The starting design was a 77-residue helical minibinder set against parvalbumin, a small calcium-binding protein of jawed vertebrates.

Target sequence: MAITDFLAASDITSAINACQAKDSFSPKTFFATVGLSKKSPPEIEKVFRILDQDKSGFIEQDELQLFLQNFSKGARTLTAAETRAFMMAGDMDGDGKIGWEEFSNLVNSS

Starting design: SHLSPEEQVDILEKNVMIYKRLNQMRHERIEELKKEGGKDAEREIAHLRVRIARARRIIAELMYRIRLLRQYIKENQ

Structure prediction before any mutation:
Amino acid sequence: MAITDFLAASDITSAINACQAKDSFSPKTFFATVGLSKKSPPEIEKVFRILDQDKSGFIEQDELQLFLQNFSKGARTLTAAETRAFMMAGDMDGDGKIGWEEFSNLVNSS
Amino acid sequence: SHLSPEEQVDILEKNVMIYKRLNQMRHERIEELKKEGGKDAEREIAHLRVRIARARRIIAELMYRIRLLRQYIKENQ
Repeated sequence: MAITDFLAASDITSAINACQAKDSFSPKTFFATVGLSKKSPPEIEKVFRILDQDKSGFIEQDELQLFLQNFSKGARTLTAAETRAFMMAGDMDGDGKIGWEEFSNLVNSS
Repeated sequence: SHLSPEEQVDILEKNVMIYKRLNQMRHERIEELKKEGGKDAEREIAHLRVRIARARRIIAELMYRIRLLRQYIKENQ
């Protein structure tokens, strides 16, 4: 299953372009711009499974650093500050990783 | 799904690239942790090594699938 099966390529381009500047990334703004916040829970879960590249059931910090590259091959890595902020926004139970429920809550709060 | 074989290769190659970048970051983190030492560092190193090995197996499977798709594309030119 590819992200482009249910997210419009133009929305992906807009979301990537809006956060190209270093330290300009916000997960809330990105999820809204890319169109994920409007999708059904099954569609959001498909994105979560793509981001959980190790198939561990959790998104870890190194996977978050490469977050944008899941949407566009040439996208930049997130800065350490952006990655930390993203983890803090999603990691409600403080275990240092983002599970499905935490990811879903983060997307829906957008 | 209605992805062309060429589009499927592009997706698989992107995934391989990401796994390789992750493993490079993990190797660098392991070297940092070796300098720190201690039981917390040893646990993190062990966790990172498991994730590296898992990603290597996934990369091998994806590279095999890419080879099959590229052969199919070549045979159907």

Every structure and binding effect here was predicted by computer, and none was measured.

On the binder's first helix, Ile18, Leu22 and Met25 lay across a target surface that included Gln53, Asp62 and Leu66, while binder Ile11 and Lys14 reached target Ala2 and Lys73, respectively. Binder Arg26, together with His47, Arg51 and Arg54 on the second helix, faced an acidic patch formed by target Asp54, Glu60 and Asp62. This was the first working design, and all replacements were made in the binder.

## Mutant 1: L22Q+M25L

All told, the L22Q+M25L mutant was predicted to bind far more weakly than the starting design. Binder Leu22 had rested against target Gln53, Asp62, Glu63 and Leu66, with binder Met25 alongside on target Asp62, Gln65 and Leu66. The mutant could not be placed reliably. Burying a polar glutamine may have been costly, though the change of shape at position 25 could also have mattered.

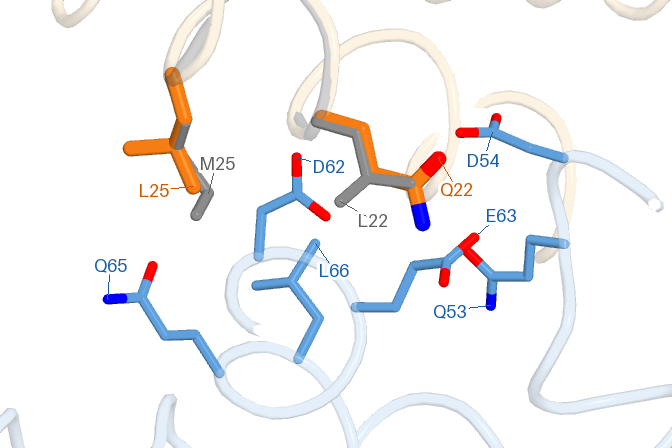
L22Q+M25L overlaid on the earlier pose near target Gln53, Asp62, Gln65 and Leu66, with old side chains gray, new ones orange and target residues blue. The close-ups each come from a single predicted structure, whose polar contacts are dashed; only those that persist from model to model count as bonds in the text.

## Mutant 2: K14I+H47E

For this binder, K14I+H47E greatly hindered predicted binding. Binder Lys14 had hydrogen-bonded to the backbone of target Asn70, and binder His47 to target Glu60. No dependable pose remained. Glutamate at position 47 would plausibly be repelled by the acidic patch, but its effect was not separated from that of the isoleucine.

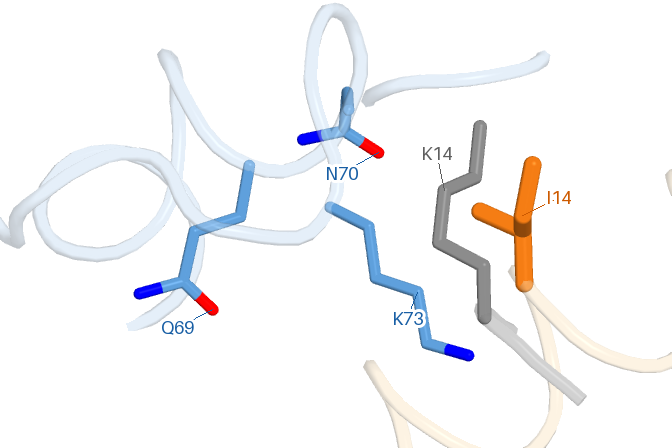
K14I beside target Gln69, Asn70 and Lys73.

## Mutant 3: I18R+H47N

Benchmarked against the working design, I18R+H47N ranked far lower for predicted binding. Binder Ile18 had nestled against target Gln53, Gln69 and Asn70, where a long, charged arginine may have fitted poorly. The hydrogen bond from binder His47 to target Glu60 was also at risk, but the mutant's placement was too uncertain to show either effect.

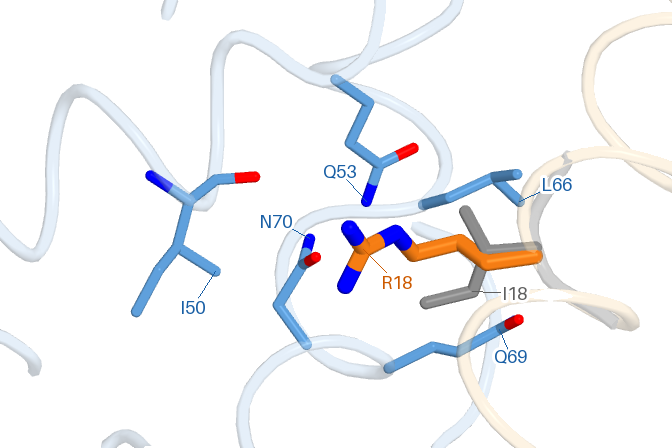
I18R superimposed on the earlier pose, among target Gln53, Leu66, Gln69 and Asn70.

## Mutant 4: L3F+R51P

Judged against the working design, L3F+R51P conferred sharply diminished binding in the model. Binder Leu3 had only grazed the target, whereas binder Arg51 had formed salt bridges with target Asp54, Glu60 and Asp62. No convincing complex emerged. Proline seemed the likelier cause, since it removes the charge and tends to break helices.

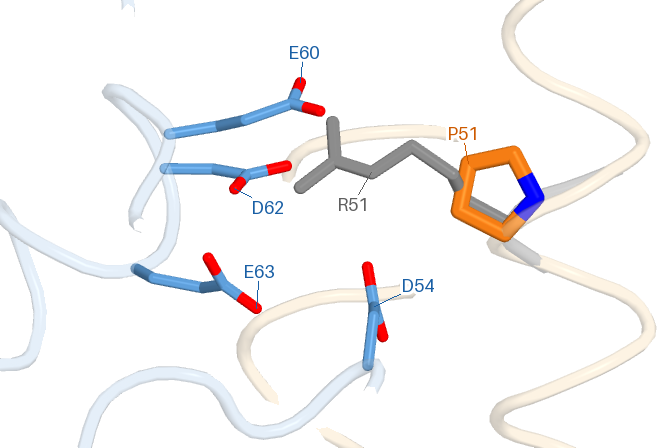
R51P laid over the earlier pose, with target Asp54, Glu60, Asp62 and Glu63.

## Mutant 5: I11V+K14N

The sequence containing I11V+K14N was predicted to bind more tightly, and it became the working design. Binder Val11 kept the contact with target Ala2. Binder Asn14 only brushed target Gln69 and Lys73, giving up the lysine's backbone hydrogen bond, and binder Met17 no longer leaned on target Lys73. These thinner contacts did not explain the gain.

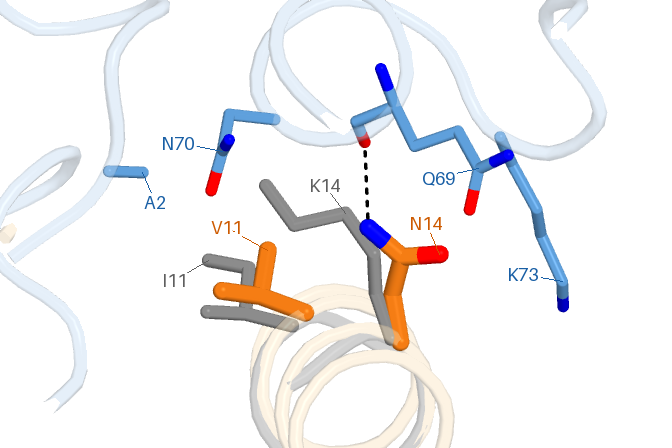
I11V+K14N with target Ala2, Gln69, Asn70 and Lys73.

## Mutant 6: R21Y+R54Y

As for R21Y+R54Y, the binder ended up with worse predicted binding. In the working design, binder Arg21 scarcely reached target Leu66, whereas tyrosine there settled against target Leu66 and Gln69. Binder Tyr54 still touched target Asp54 but lacked the arginine's hydrogen bond to its backbone. Losing positive charge beside the acidic patch may have outweighed the added packing.

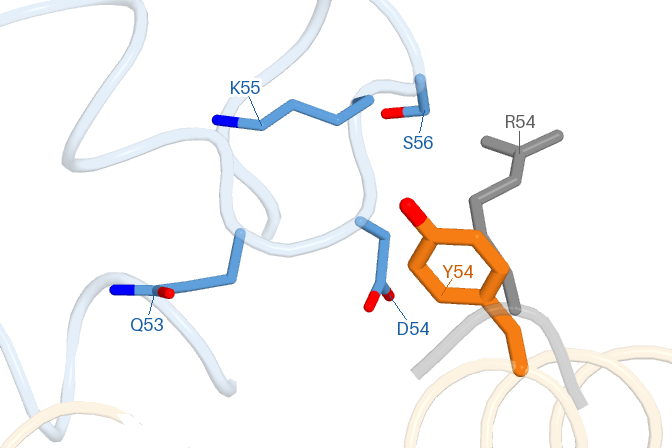
R54Y near target Gln53, Asp54, Lys55 and Ser56.

## Mutant 7: R21Y+R54H

All told, the R21Y+R54H mutant was computed to bind much more weakly. It had no trustworthy pose from which to read contacts. It differed from the previous mutant only at binder position 54, so histidine appeared a poorer substitute than tyrosine there, perhaps because it offered less reach toward target Asp54 while also being mostly uncharged.

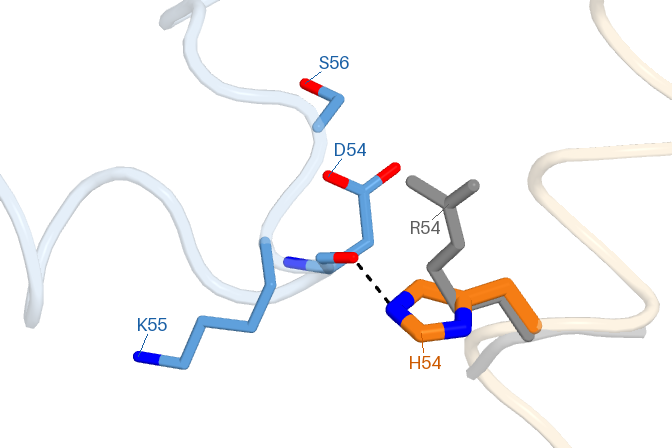
R54H next to target Asp54, Lys55 and Ser56.

## Mutant 8: Y19L+R21K

For this binder, Y19L+R21K greatly helped predicted binding, and both replacements joined I11V+K14N in the working design. Binder Leu19 stayed against target Gln53 without the tyrosine's hydrogen bonds, and binder Lys21 lay on target Leu66, which the arginine had only skimmed. Elsewhere, binder Ile58 gained contact with target Lys55, while binder Arg54 lost its hydrogen bond to the target backbone. The smaller side chains may have let the helices seat better, though neither could be credited alone.

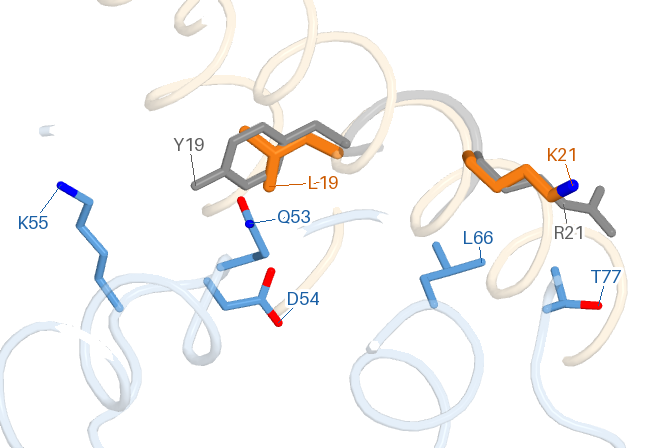
Y19L+R21K with target Gln53, Asp54, Lys55 and Leu66.

## Mutant 9: K21F+R26K

Benchmarked against the new working design, K21F+R26K ranked far lower for modelled binding. Binder Phe21 still met target Leu66, but binder Met25 lost its contact with that residue. Binder Arg26 had paired with target Asp54 and Asp62, and lysine kept only the latter. Arginine's broad guanidinium group probably spanned the carboxylates better, although the phenyl ring may also have crowded the methionine.

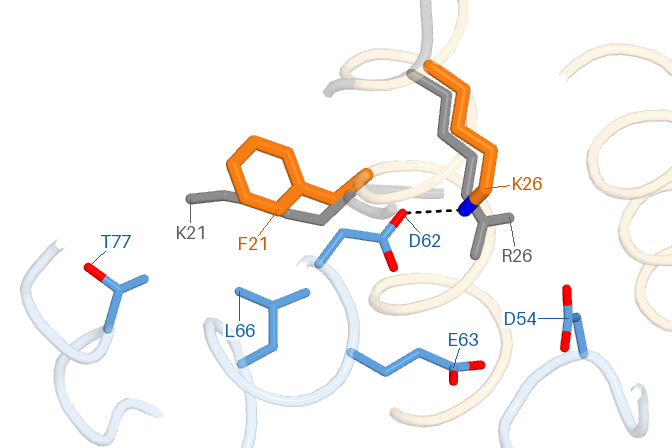
K21F+R26K alongside target Asp54, Asp62, Glu63 and Leu66.

## Mutant 10: L22Y+M25Q

Judged against the working design, L22Y+M25Q conferred much poorer predicted binding. The binder shifted to a different pose, in which its Tyr22 lay on target Gln61 and Asp62 and hydrogen-bonded to target Gln65. Binder Gln25 made no lasting contact. Neither position covered target Leu66 any longer, suggesting that the original seating relied on their nonpolar fit.

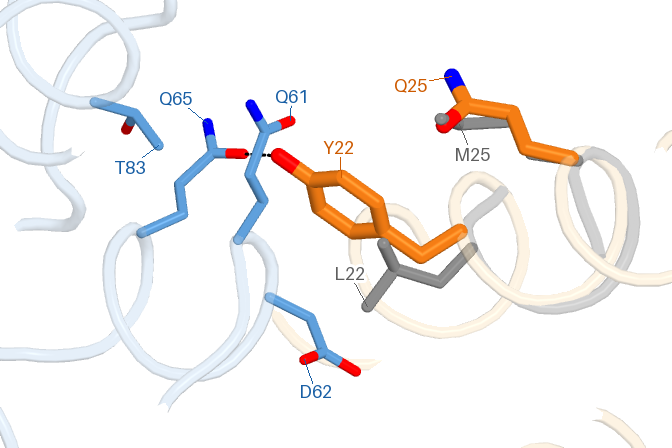
L22Y+M25Q with the old binder overlaid on the new pose, near target Gln61, Asp62 and Gln65.

## Mutant 11: K21Q+H27R

The sequence containing K21Q+H27R was expected to bind about as tightly as the working design, which was retained. Binder Gln21 rested on target Leu66 as the lysine had, so a charge there appeared dispensable. Binder position 27 had no stable contact before or after. A new hydrogen bond from binder Ser1 to target Asp5 brought no evident benefit.

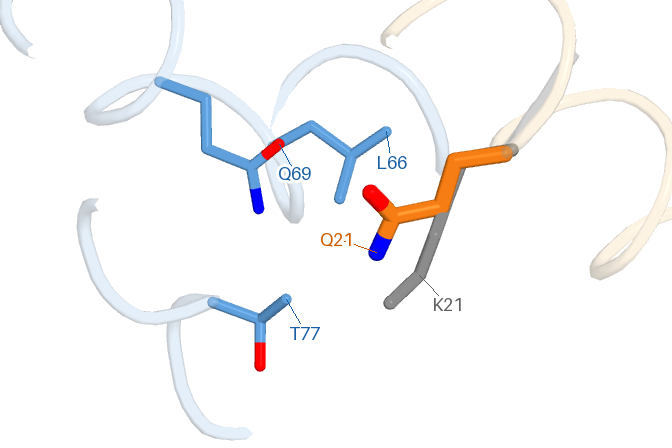
K21Q beside target Leu66, Gln69 and Thr77.

## Mutant 12: M25R+R54L

As for M25R+R54L, the binder ended up binding far worse in the prediction. Binder Met25 had covered target Asp62, Gln65 and Leu66, and binder Arg54 had lain against target Asp54. The pair put a charge into a packing position and removed one beside the acidic patch. Either could have hurt, and no reliable pose was available to distinguish them.

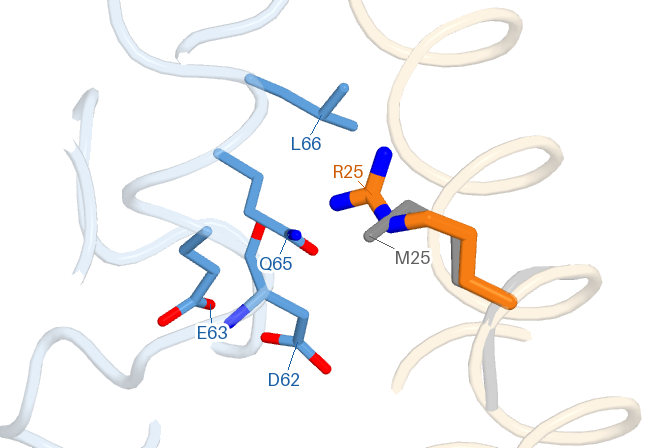
M25R placed on the earlier pose, with target Asp62, Glu63, Gln65 and Leu66.

## Mutant 13: M25H+A55Y

All told, the M25H+A55Y mutant was modelled as binding far more weakly. Its position on the target was unresolved. Histidine is stiffer and more polar than methionine and may have followed the surface around target Leu66 poorly. Binder Ala55 had sat at the edge of contact with target Asp54, possibly leaving too little room for tyrosine.

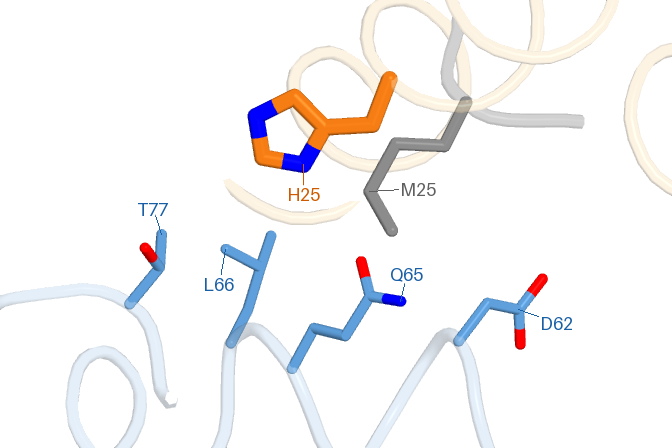
M25H near target Asp62, Gln65 and Leu66.

## Mutant 14: L22V+R51K

For this binder, L22V+R51K severely hindered computed binding. Of the leucine's partners, the shorter binder Val22 reached only target Asp62. Binder Lys51 kept the salt bridge to target Glu60 but not those to target Asp54 and Asp62, and binder His47 lost its hydrogen bond. New packing of binder Leu19 against target Asp54 did not compensate. Both replacements preserved chemical class, so reach and shape seemed to matter.

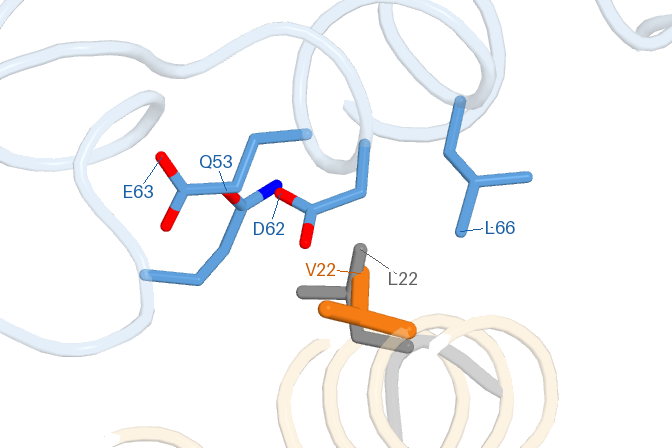
L22V among target Gln53, Asp62, Glu63 and Leu66.

## Mutant 15: L3Y+H47E

Benchmarked against the working design, L3Y+H47E ranked lower for predicted binding. Binder Tyr3 lay against target Ala2 and Asp5, a fuller contact than leucine had made. Binder Glu47, however, lost the histidine's hydrogen bond to target Glu60 and found no steady partner. Repulsion between like charges was a reasonable inference, consistent with mutant 2.

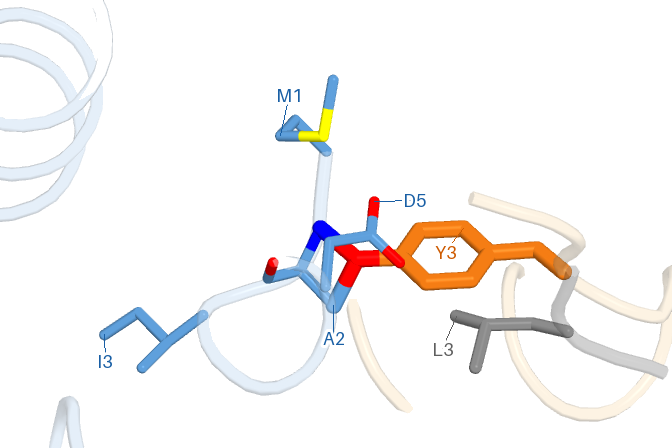
L3Y with target Met1, Ala2, Ile3 and Asp5.

## Mutant 16: L22H+I58P

Judged against the working design, L22H+I58P conferred greatly diminished predicted binding. Binder His22 touched target Glu63 and Leu66 and hydrogen-bonded to the backbone of target Asp62, but no longer met target Gln53. Binder Ile58 had packed against target Asp54 and Lys55, whereas proline only grazed target Gln53. A polar ring in the central site and a disturbed second helix may both have contributed.

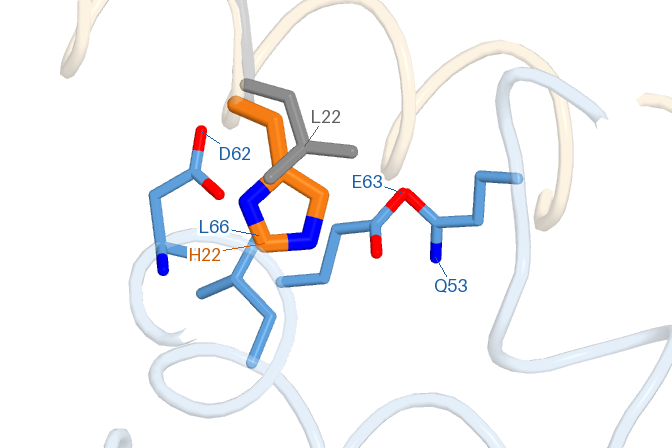
L22H beside target Gln53, Asp62, Glu63 and Leu66.

## Mutant 17: V9I+M25R

The sequence containing V9I+M25R was predicted to bind far more loosely. Binder position 9 made no lasting contact in either form, which pointed to M25R as the likelier cause. Binder Arg25 traded the methionine's packing for a hydrogen bond to target Gln65, and binder Lys21 came off target Leu66. New hydrogen bonds from binder Arg54 to the backbone of target Asp54 and Lys55 did not offset the loss.

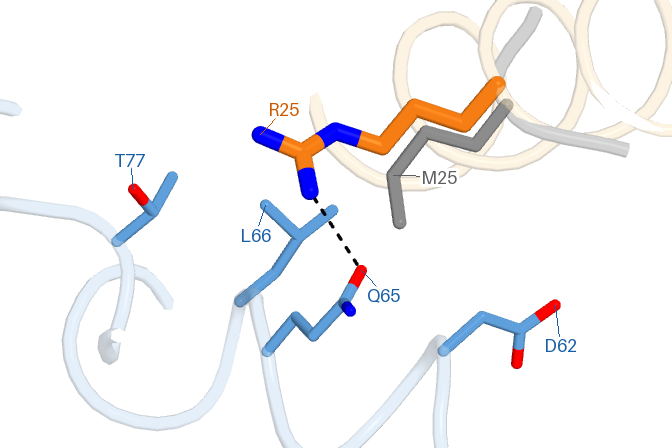
M25R near target Asp62, Gln65, Leu66 and Thr77.

## Mutant 18: N14E+R54T

As for N14E+R54T, the binder ended up binding worse in the model. In the working design, binder Asn14 hydrogen-bonded to the backbone of target Gln69, but glutamate merely brushed target Lys73. Binder Thr54 hardly reached target Asp54, where the arginine had rested. Binder Ile18 and Ile58 also lost contact with target Gln69 and Lys55, respectively, suggesting that both helices had loosened.

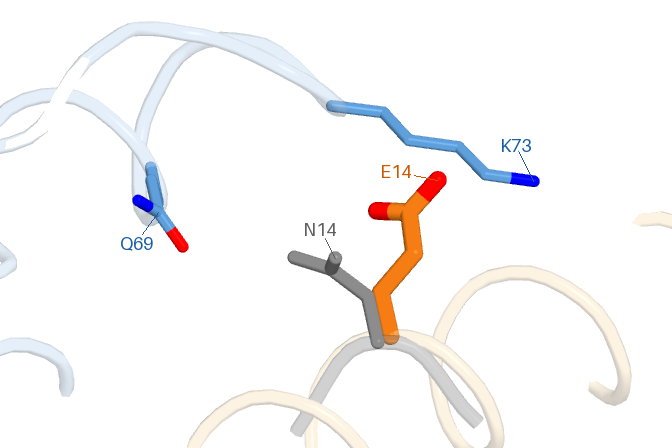
N14E next to target Gln69 and Lys73.

## The resulting design

The best design overall was mutant 8, carrying I11V+K14N+Y19L+R21K. It ranked far above the start for predicted binding, and its interface was modelled with confidence.

Final sequence: SHLSPEEQVDVLENNVMILKKLNQMRHERIEELKKEGGKDAEREIAHLRVRIARARRIIAELMYRIRLLRQYIKENQ

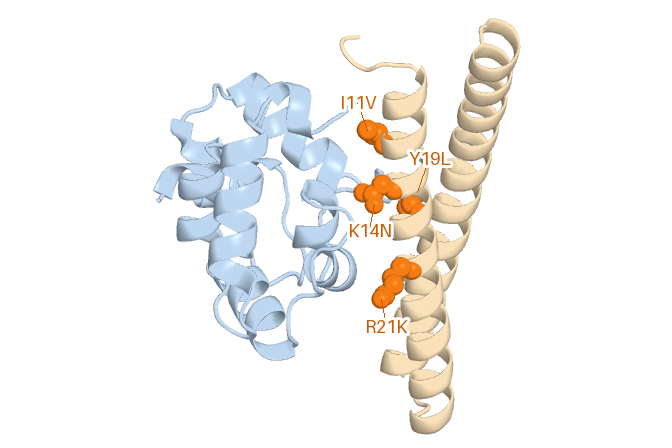
The whole final complex, with the target pale blue, the binder pale orange and the side chains that differ from the start as orange spheres.

## What the predictions favored

The predictions favored a nonpolar ridge on the binder's first helix: Ile18 against target Gln53, Gln69 and Asn70, followed by binder Leu22 and Met25 over target Asp62 and Leu66. Beside it, they favored binder Arg26 and Arg51 spanning the acidic patch of target Asp54, Glu60 and Asp62, with binder His47 hydrogen-bonding to target Glu60 and binder Arg54 and Ile58 resting on the loop around target Asp54.

Around this core, the preferred binder had the smaller Val11, Asn14, Leu19 and Lys21, with glutamine apparently tolerated at position 21. Because replacements came in pairs, preferences at single positions remained inferences.

The changes to avoid, by these predictions, were polar, aromatic or shorter side chains on the ridge, lysine in place of the bridging arginines, loss of the arginine at binder position 54, glutamate facing the acidic patch, and proline in the second helix. Extra hydrogen bonds or peripheral contacts did not make up for disturbing the close packing on target Leu66 or the contacts with the neighboring carboxylates.